# Side-chain replacements in a minibinder against a bacterial glycosyltransferase

The target is a bacterial glycosyltransferase.

Target sequence: MVTKISIITVCYNSASTIRDTLRSVADQTHPHIEHIIVDGGSSDETVSLVQQYRRHSGPLVSEPDRGIYDAMNKGLALASGDVVGFLNSDDAYADTNVLSRVAEVFAMQTVDACYGDLVYVAANNPNRVVRYWRSRPYQPGLCSRGWMPAHPTFYVRRQAYQRYGGFDDSLRIAADFEICLRLLEVQRLRVTYLPGVLVRMRTGGVSNASLRNVVRSNREVAQALRKHGFPAGLPLILGKLASKLAQLRWSLMAPRV

Starting binder sequence: SKKARQAIYGLFFLQYVDDPNDAKRLARVIERVILGKPFTSDFTEEDRLLGEEVKEFFEEMFD

Computed backbone of the complex, before any changes:
Amino acid sequence: MVTKISIITVCYNSASTIRDTLRSVADQTHPHIEHIIVDGGSSDETVSLVQQYRRHSGPLVSEPDRGIYDAMNKGLALASGDVVGFLNSDDAYADTNVLSRVAEVFAMQTVDACYGDLVYVAANNPNRVVRYWRSRPYQPGLCSRGWMPAHPTFYVRRQAYQRYGGFDDSLRIAADFEICLRLLEVQRLRVTYLPGVLVRMRTGGVSNASLRNVVRSNREVAQALRKHGFPAGLPLILGKLASKLAQLRWSLMAPRV
Amino acid sequence: SKKARQAIYGLFFLQYVDDPNDAKRLARVIERVILGKPFTSDFTEEDRLLGEEVKEFFEEMFD
Repeated sequence: MVTKISIITVCYNSASTIRDTLRSVADQTHPHIEHIIVDGGSSDETVSLVQQYRRHSGPLVSEPDRGIYDAMNKGLALASGDVVGFLNSDDAYADTNVLSRVAEVFAMQTVDACYGDLVYVAANNPNRVVRYWRSRPYQPGLCSRGWMPAHPTFYVRRQAYQRYGGFDDSLRIAADFEICLRLLEVQRLRVTYLPGVLVRMRTGGVSNASLRNVVRSNREVAQALRKHGFPAGLPLILGKLASKLAQLRWSLMAPRV
Repeated sequence: SKKARQAIYGLFFLQYVDDPNDAKRLARVIERVILGKPFTSDFTEEDRLLGEEVKEFFEEMFD
């Protein structure tokens, strides 16, 4: 009838951003939202802000975790909706109709998953778009060449997570790539592309720790490909370069304020 | 060749780095790893850790 959507927000010391995230979920016009919060043991005002500003009911867990994907798996275990999505504690939905558009896809189509577009916004002005991630219709083999949907836009039927598992939390950075590869290309979920911006994602700076994460992320992508029997060499490089060029083109076309 | 492929992967990483100073740091570290040269005193501890990540990546891609 009306699709119940579980939104999992993982957070850790997110007091500076989480109010906007909570407000964007609260303002959704879709009537059946379960908003699950998995907090990694925050020491700032994160948990109190969740308690004050979260409008849709759902579990709140606050305890130490072994990283972001451990927290996401805790959220998956708590989810009771028909469809599951993730929204990080520093991101926001693009408008009030995002979840109703997602629900309509699952009501009107025989699919197990969907995904859309997102924009990167300036950390100091979340109304300023600095980069557009325009996705594309899925074709078998895209993930094995280094493509993935923008994970904050990736919605999956809860039964698929129950059947095929959640995140491989032995991966520190690229478990989002691994789960997309596994669900779309190994398990062959029926997936559709929902054109349109669903999420506004804040940009961050680059540091030496960020450089190590760039290298580690690509190593983990290669590991995920090899784990599932796909080659992890030149096709991966070419695919990621093509994705980067596509993102740059759309960033140049995006509105600037 | 193996060194040529390593160099291509090195250039691949540089596309993800917007800051020219960070790109220069990454390029220097990758060169040391490709050539098998020790890190001299002008490299930081963070550069050495970056070098270990690059080594692990190359091992994954070539082994």

Nothing here is measured in the lab: structures and binding outcomes alike are computational predictions.

## Around target L211, V215 and R219

The first mutant is D47Y, in helix 3 of the binder. Its interaction with the target is predicted to be disfavoured relative to the reference, meaning the best design so far, here the starting sequence. D47 has no lasting contact with the target, and the mutant cannot be placed reliably, so the contacts don't explain the loss.

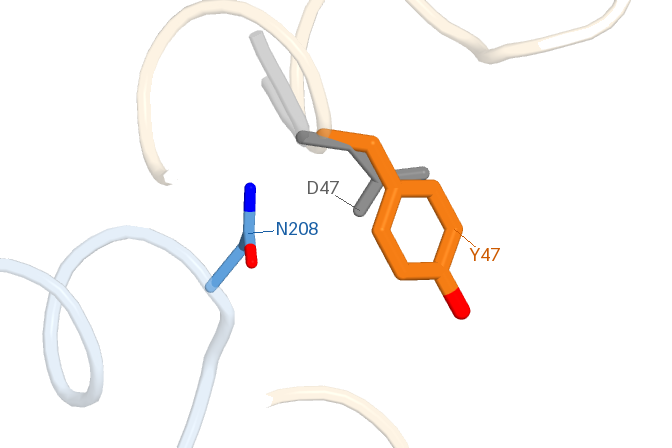
D47Y laid onto the reference pose near target N208, with the old side chain in gray, the new one in orange and the target in blue. The close-ups each come from a single predicted structure, whose polar contacts are dashed; the text follows the consensus of the predictions, so the two can differ.

Next to the reference, V54Y, also in helix 3, is predicted to bind worse. The binder's valine rests against target V215, one small hydrophobic side chain meeting another. There is no dependable bound structure with tyrosine, but my guess is that its ring needs more room than this spot offers.

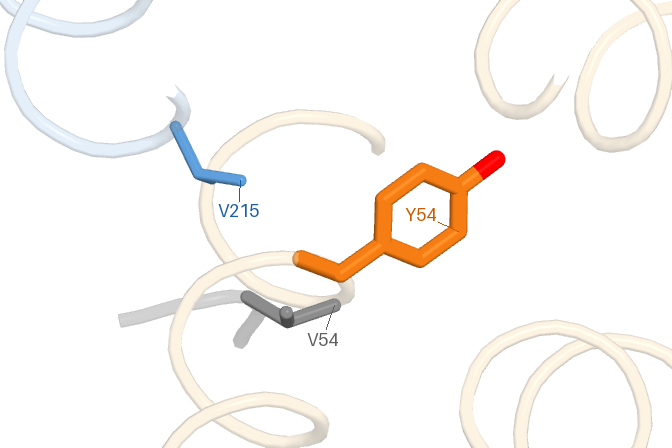
V54Y beside target V215.

I'd call the helix 2 pair D22A and L26R a predicted loser for binding. Both original residues lie against target L211, and where their replacements sit is uncertain. Putting a long, charged arginine beside a leucine is a plausible cost, though neither replacement is tested alone.

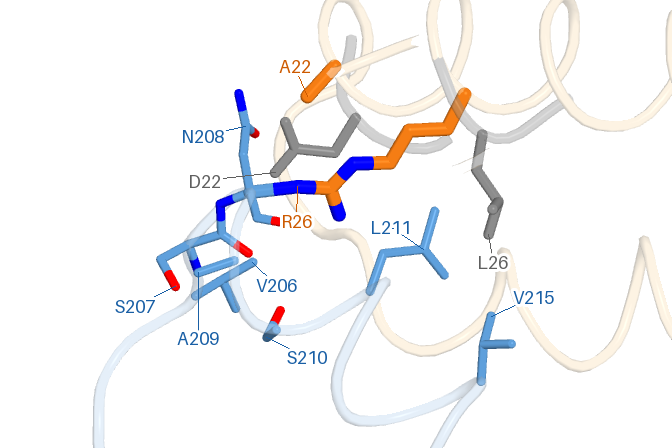
D22A and L26R with target residues V206 through L211 and V215.

For F57V with F62W, both in helix 3, the computed binding outlook is likely negative. Binder F57 spreads over target V215, N218 and R219, whereas F62 only grazes target R226. The mutant's geometry is unresolved. Valine probably cannot cover the surface that the ring does, but the tryptophan may share the blame.

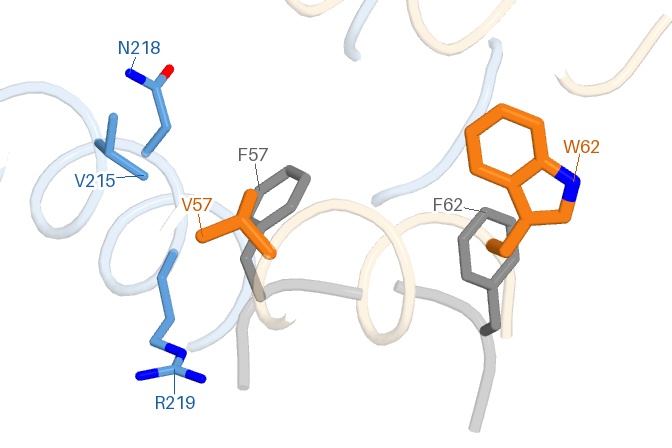
F57V and F62W with target V215, N218 and R219.

With F57E alone, the modelled interaction is disfavoured. Glutamate might look like a partner for target R219, yet no trustworthy complex emerges to support that pairing. An arginine also offers a hydrocarbon stem and a flat end for a ring to lie on, and I suspect that this packing, along with the contact to target V215, is worth more here than a complementary charge.

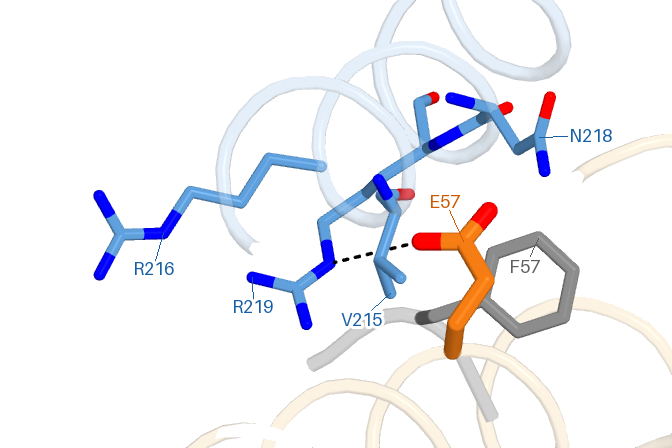
F57E with target V215, R216, N218 and R219.

The mutant combining F13M in helix 1 and L50Y in helix 3 is expected to bind worse than the reference. Binder F13 leans on target V215 and N218, and binder L50 on target L211 and R212. Neither new side chain can be located with confidence. A more flexible methionine or a bulkier tyrosine could each disturb the fit.

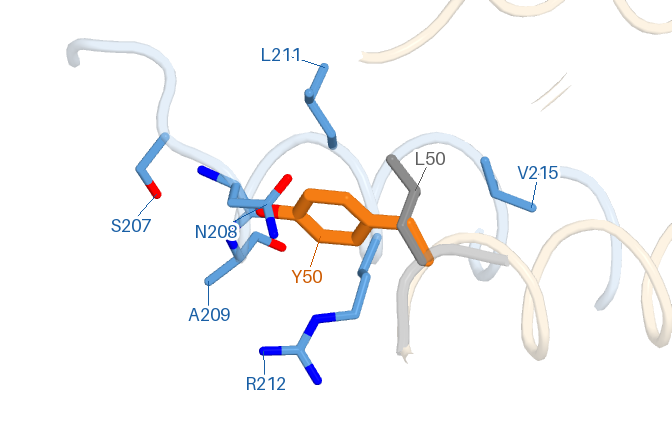
L50Y laid onto the reference pose, with target residues including L211, R212 and V215.

I'd put R25G, in helix 2, down as a predicted loss. R25 makes no persistent target contact in the reference, and the mutant gives no reliable arrangement to inspect. Glycine generally destabilises helices, so the cost may lie in the binder's own fold.

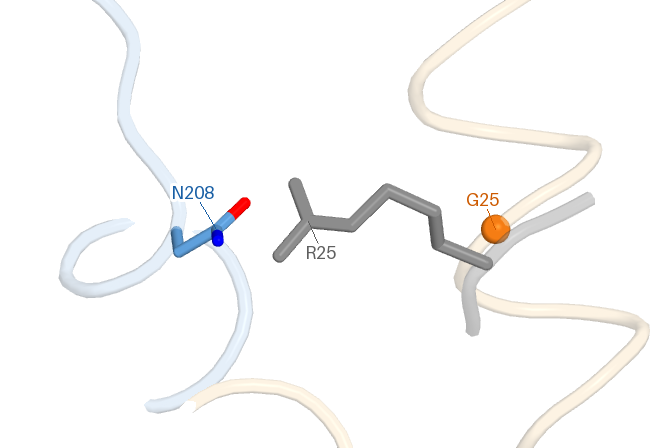
R25G near target N208.

The predicted binding outlook for E53W, in helix 3, is likely negative. Binder E53 nestles against target R212, V215 and R216 and forms salt bridges with target R216 and R219. The tryptophan's placement is uncertain, but a neutral ring cannot make those bridges. This arginine-rich stretch appears to suit an acid at position 53.

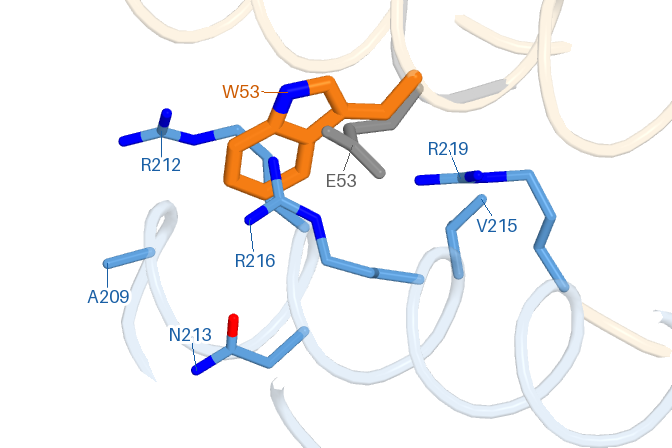
E53W laid onto the reference pose, with target residues including R212, V215, R216 and R219.

Under D22L plus L50A, interaction with the target is computed to be disfavoured. Both original residues touch target L211, and binder L50 also reaches target R212. No convincing bound model comes out for the mutant. Trimming position 50 to alanine may leave a gap that a more hydrophobic position 22 cannot make up for, although the effects can't be separated.

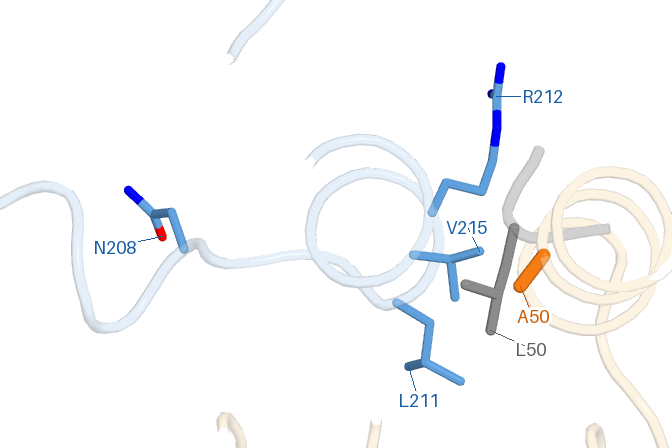
L50A with target N208, L211, R212 and V215.

Compared with the reference, E46D in helix 3 is predicted to bind about equally well. The glutamate has no steady partner on the target, while the shorter aspartate forms a salt bridge with target R212. Such a bridge can be worth little, since both charges give up some contact with water to form it. The starting sequence remains the reference, with no replacement carried forward so far.

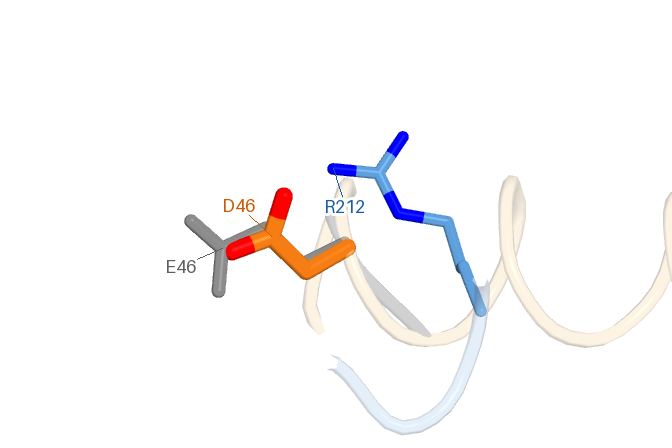
E46D and target R212, with the earlier binder laid onto the new pose.

## Around target N218 and its flanking patches

I'd call F12Y, in helix 1, a predicted winner for binding, and it becomes the reference. Tyrosine keeps the phenylalanine's packing against target N218, I237, K240 and L241 and adds hydrogen bonds to N218 and K240. Elsewhere, binder F13 picks up target V214, and binder Q15 loses a backbone hydrogen bond with target K244. The site mixes hydrophobic and polar groups, which plausibly suits a ring with a hydroxyl at its tip.

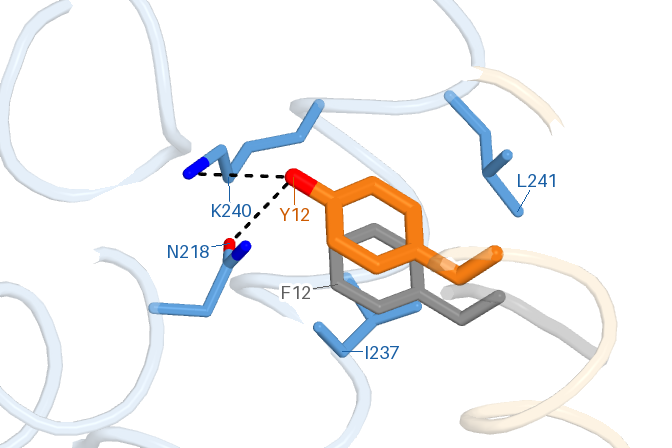
F12Y with target N218, I237, K240 and L241.

For F13Q with L26V, the modelled binding outlook is strongly negative. In the reference, binder F13 covers target V214, V215 and N218, and binder L26 meets target L211. The mutant has no well-defined binding mode. One replacement puts a polar amide by the target's valines and the other shortens a hydrophobic side chain, so either or both could account for the large drop.

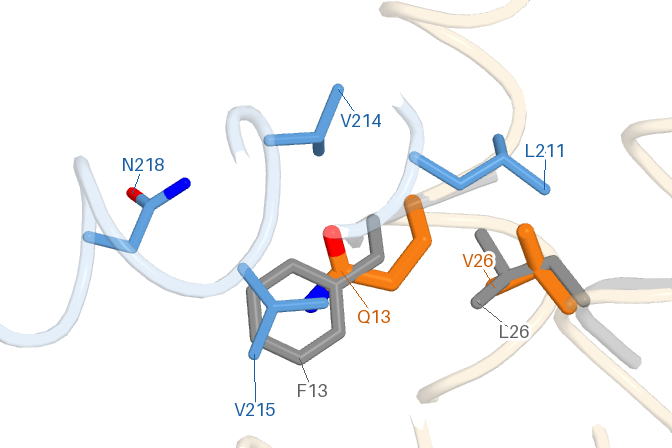
F13Q and L26V laid onto the reference pose, with target L211, V214, V215 and N218.

Under F57Q, the interaction is predicted to be heavily disfavoured. The ring that lies across target V215, N218 and R219 is gone, and the glutamine cannot be positioned reliably. Since glutamine is neutral, the earlier glutamate result is unlikely to be about charge alone. A need for a large hydrophobic surface at binder position 57 would fit the valine, glutamate and glutamine mutants alike.

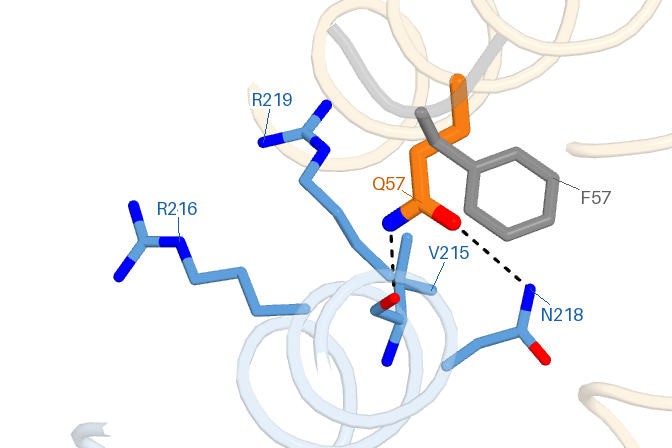
F57Q with target V215, R216, N218 and R219.

Next to the reference, D22S is expected to bind about as well, and it is not kept. Serine touches target L211 just as aspartate does. Binder R5 loses contact with target L234 and binder F13 with target V214, at no evident cost. The charge at position 22 seems dispensable, which hints, without proving it, that the earlier double mutants involving D22 suffer from their other replacement.

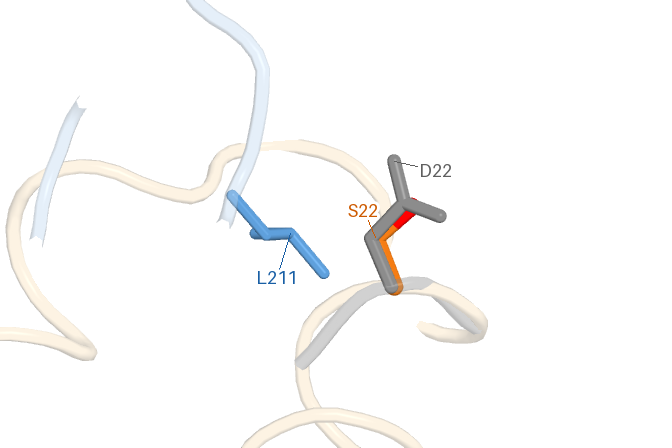
D22S beside target L211.

## The binder's C-terminus and target R226

I'd count E60V with D63Q as a predicted win, and both replacements join F12Y in the reference. Binder E60, late in helix 3, lies against target R219 and Q223 and has a salt bridge and a backbone hydrogen bond with target R226. Valine gives up the bridge, keeps the rest and adds target A222. At the binder's tail, D63 has no regular contact, while Q63 just brushes target R226.

Binder M61 also gains packing on target I237. Against that, binder Y12 loses its hydrogen bond to target K240, and binder F13 and E56 stop packing against target V214 and R219, respectively. A compact hydrophobic residue beside the target's alanine may be worth more than the salt bridge, but neither replacement can be credited alone.

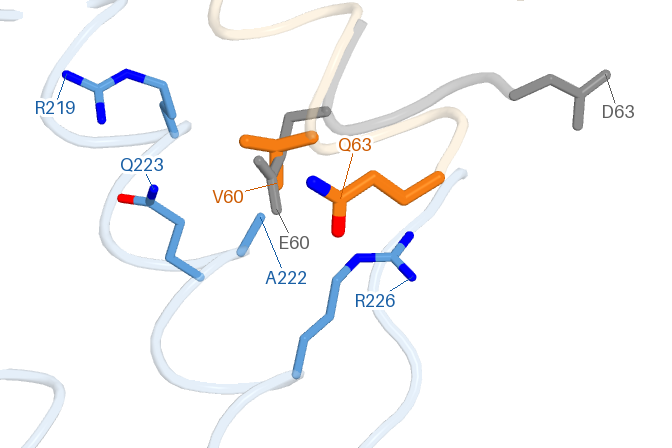
E60V and D63Q with target R219, A222, Q223 and R226.

## Hydrophobic contacts from target L211 to I237

The computed binding outlook for L50V is likely negative, so leucine stays. Valine touches the same target residues, L211 and R212, and the identity of the partners therefore doesn't explain the loss. It is shorter than leucine and less comfortable in a helix. With the tyrosine and alanine double mutants also losing, I'd infer that leucine's size and shape suit this spot.

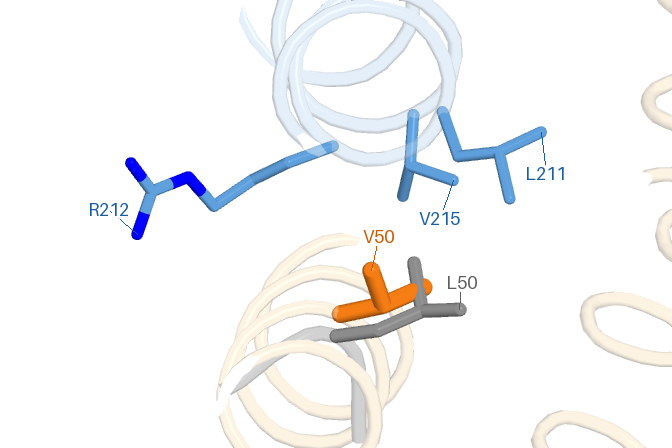
L50V with target L211, R212 and V215.

Under F13L, interaction with the target is predicted to be favoured, and the replacement is carried into the reference. Leucine keeps the contacts with target V215 and N218, and the differences show up along the rest of helix 1. Binder I8 now meets target L234, binder Y16 meets target N218, and binder Q15 hydrogen-bonds to target K244, while binder Y12 loses its hydrogen bond to target N218.

My reading is that a smaller side chain that is still hydrophobic lets the helix settle better. Being smaller may not be enough: the mutants with flexible methionine or polar glutamine here both lose, though each carries a second replacement.

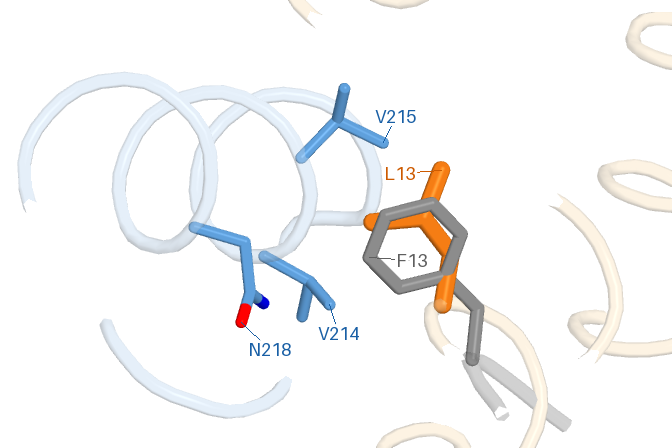
F13L with target V214, V215 and N218.

Set against the reference, M61Q near the end of helix 3 is predicted to bind worse and is dropped. Glutamine retains the backbone hydrogen bond with target R226 and the contact with target I237, but no longer touches target G233. Binder Y9 also loses target G233, and binder Q15 loses its hydrogen bond to target K244. Binder Y12 regains its hydrogen bond to target N218 and packing on target N218 and L241, apparently without making up the difference. Methionine probably suits this nonpolar patch better than an amide does.

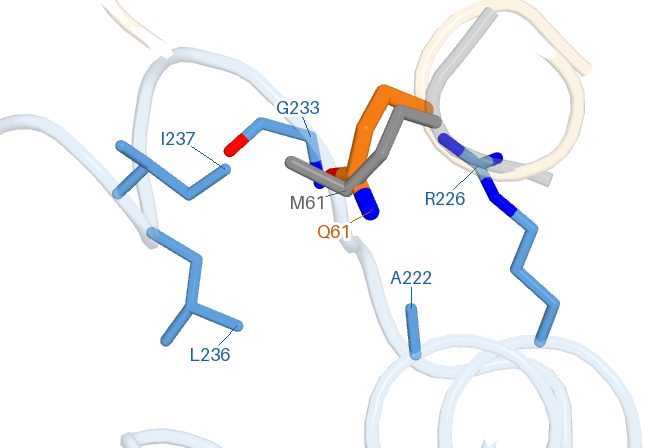
M61Q with target A222, R226, G233, L236 and I237.

## The interface as a whole

The best design of the series carries F12Y, F13L, E60V and D63Q, and its predicted binding is far better than that of the starting sequence. Its interface is modelled with confidence.

Final binder sequence: SKKARQAIYGLYLLQYVDDPNDAKRLARVIERVILGKPFTSDFTEEDRLLGEEVKEFFEVMFQ

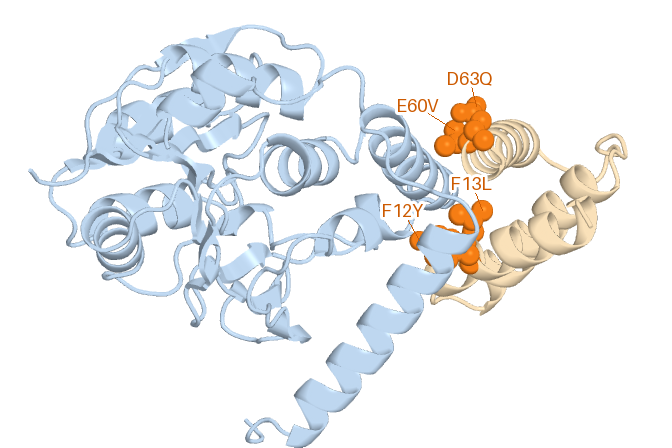
The whole final complex, with the target in pale blue, the binder in pale orange and the side chains changed by F12Y, F13L, E60V and D63Q as orange spheres.

The predictions favour closely fitted hydrophobic side chains along the target helix that runs through L211, V215 and R219. On the binder, that means leucine at 13 and 50, a small residue such as valine at 54 and a large ring at 57, with L26 resting on target L211. They also favour an acid at binder position 53, bridging target R216 and R219. Positions 22 and 46 look more forgiving, accepting serine and aspartate respectively.

Toward target I237 and K240, tyrosine is preferred to phenylalanine at binder position 12. The hydrogen bonds it first makes are absent from the final model, so they may not be the whole reason. At the binder's C-terminus, the predictions favour V60 and Q63 as a pair near target A222 and R226, and methionine at 61 against target G233 and I237.

For predicted binding, avoid polar or charged residues at binder position 57, an amide at 61, bulky aromatics at 53 or 54, a shorter side chain at 50, glycine at 25 and tyrosine at 47. Glutamine at 13 and departures from leucine at 26 also look risky, though that evidence comes only from double mutants.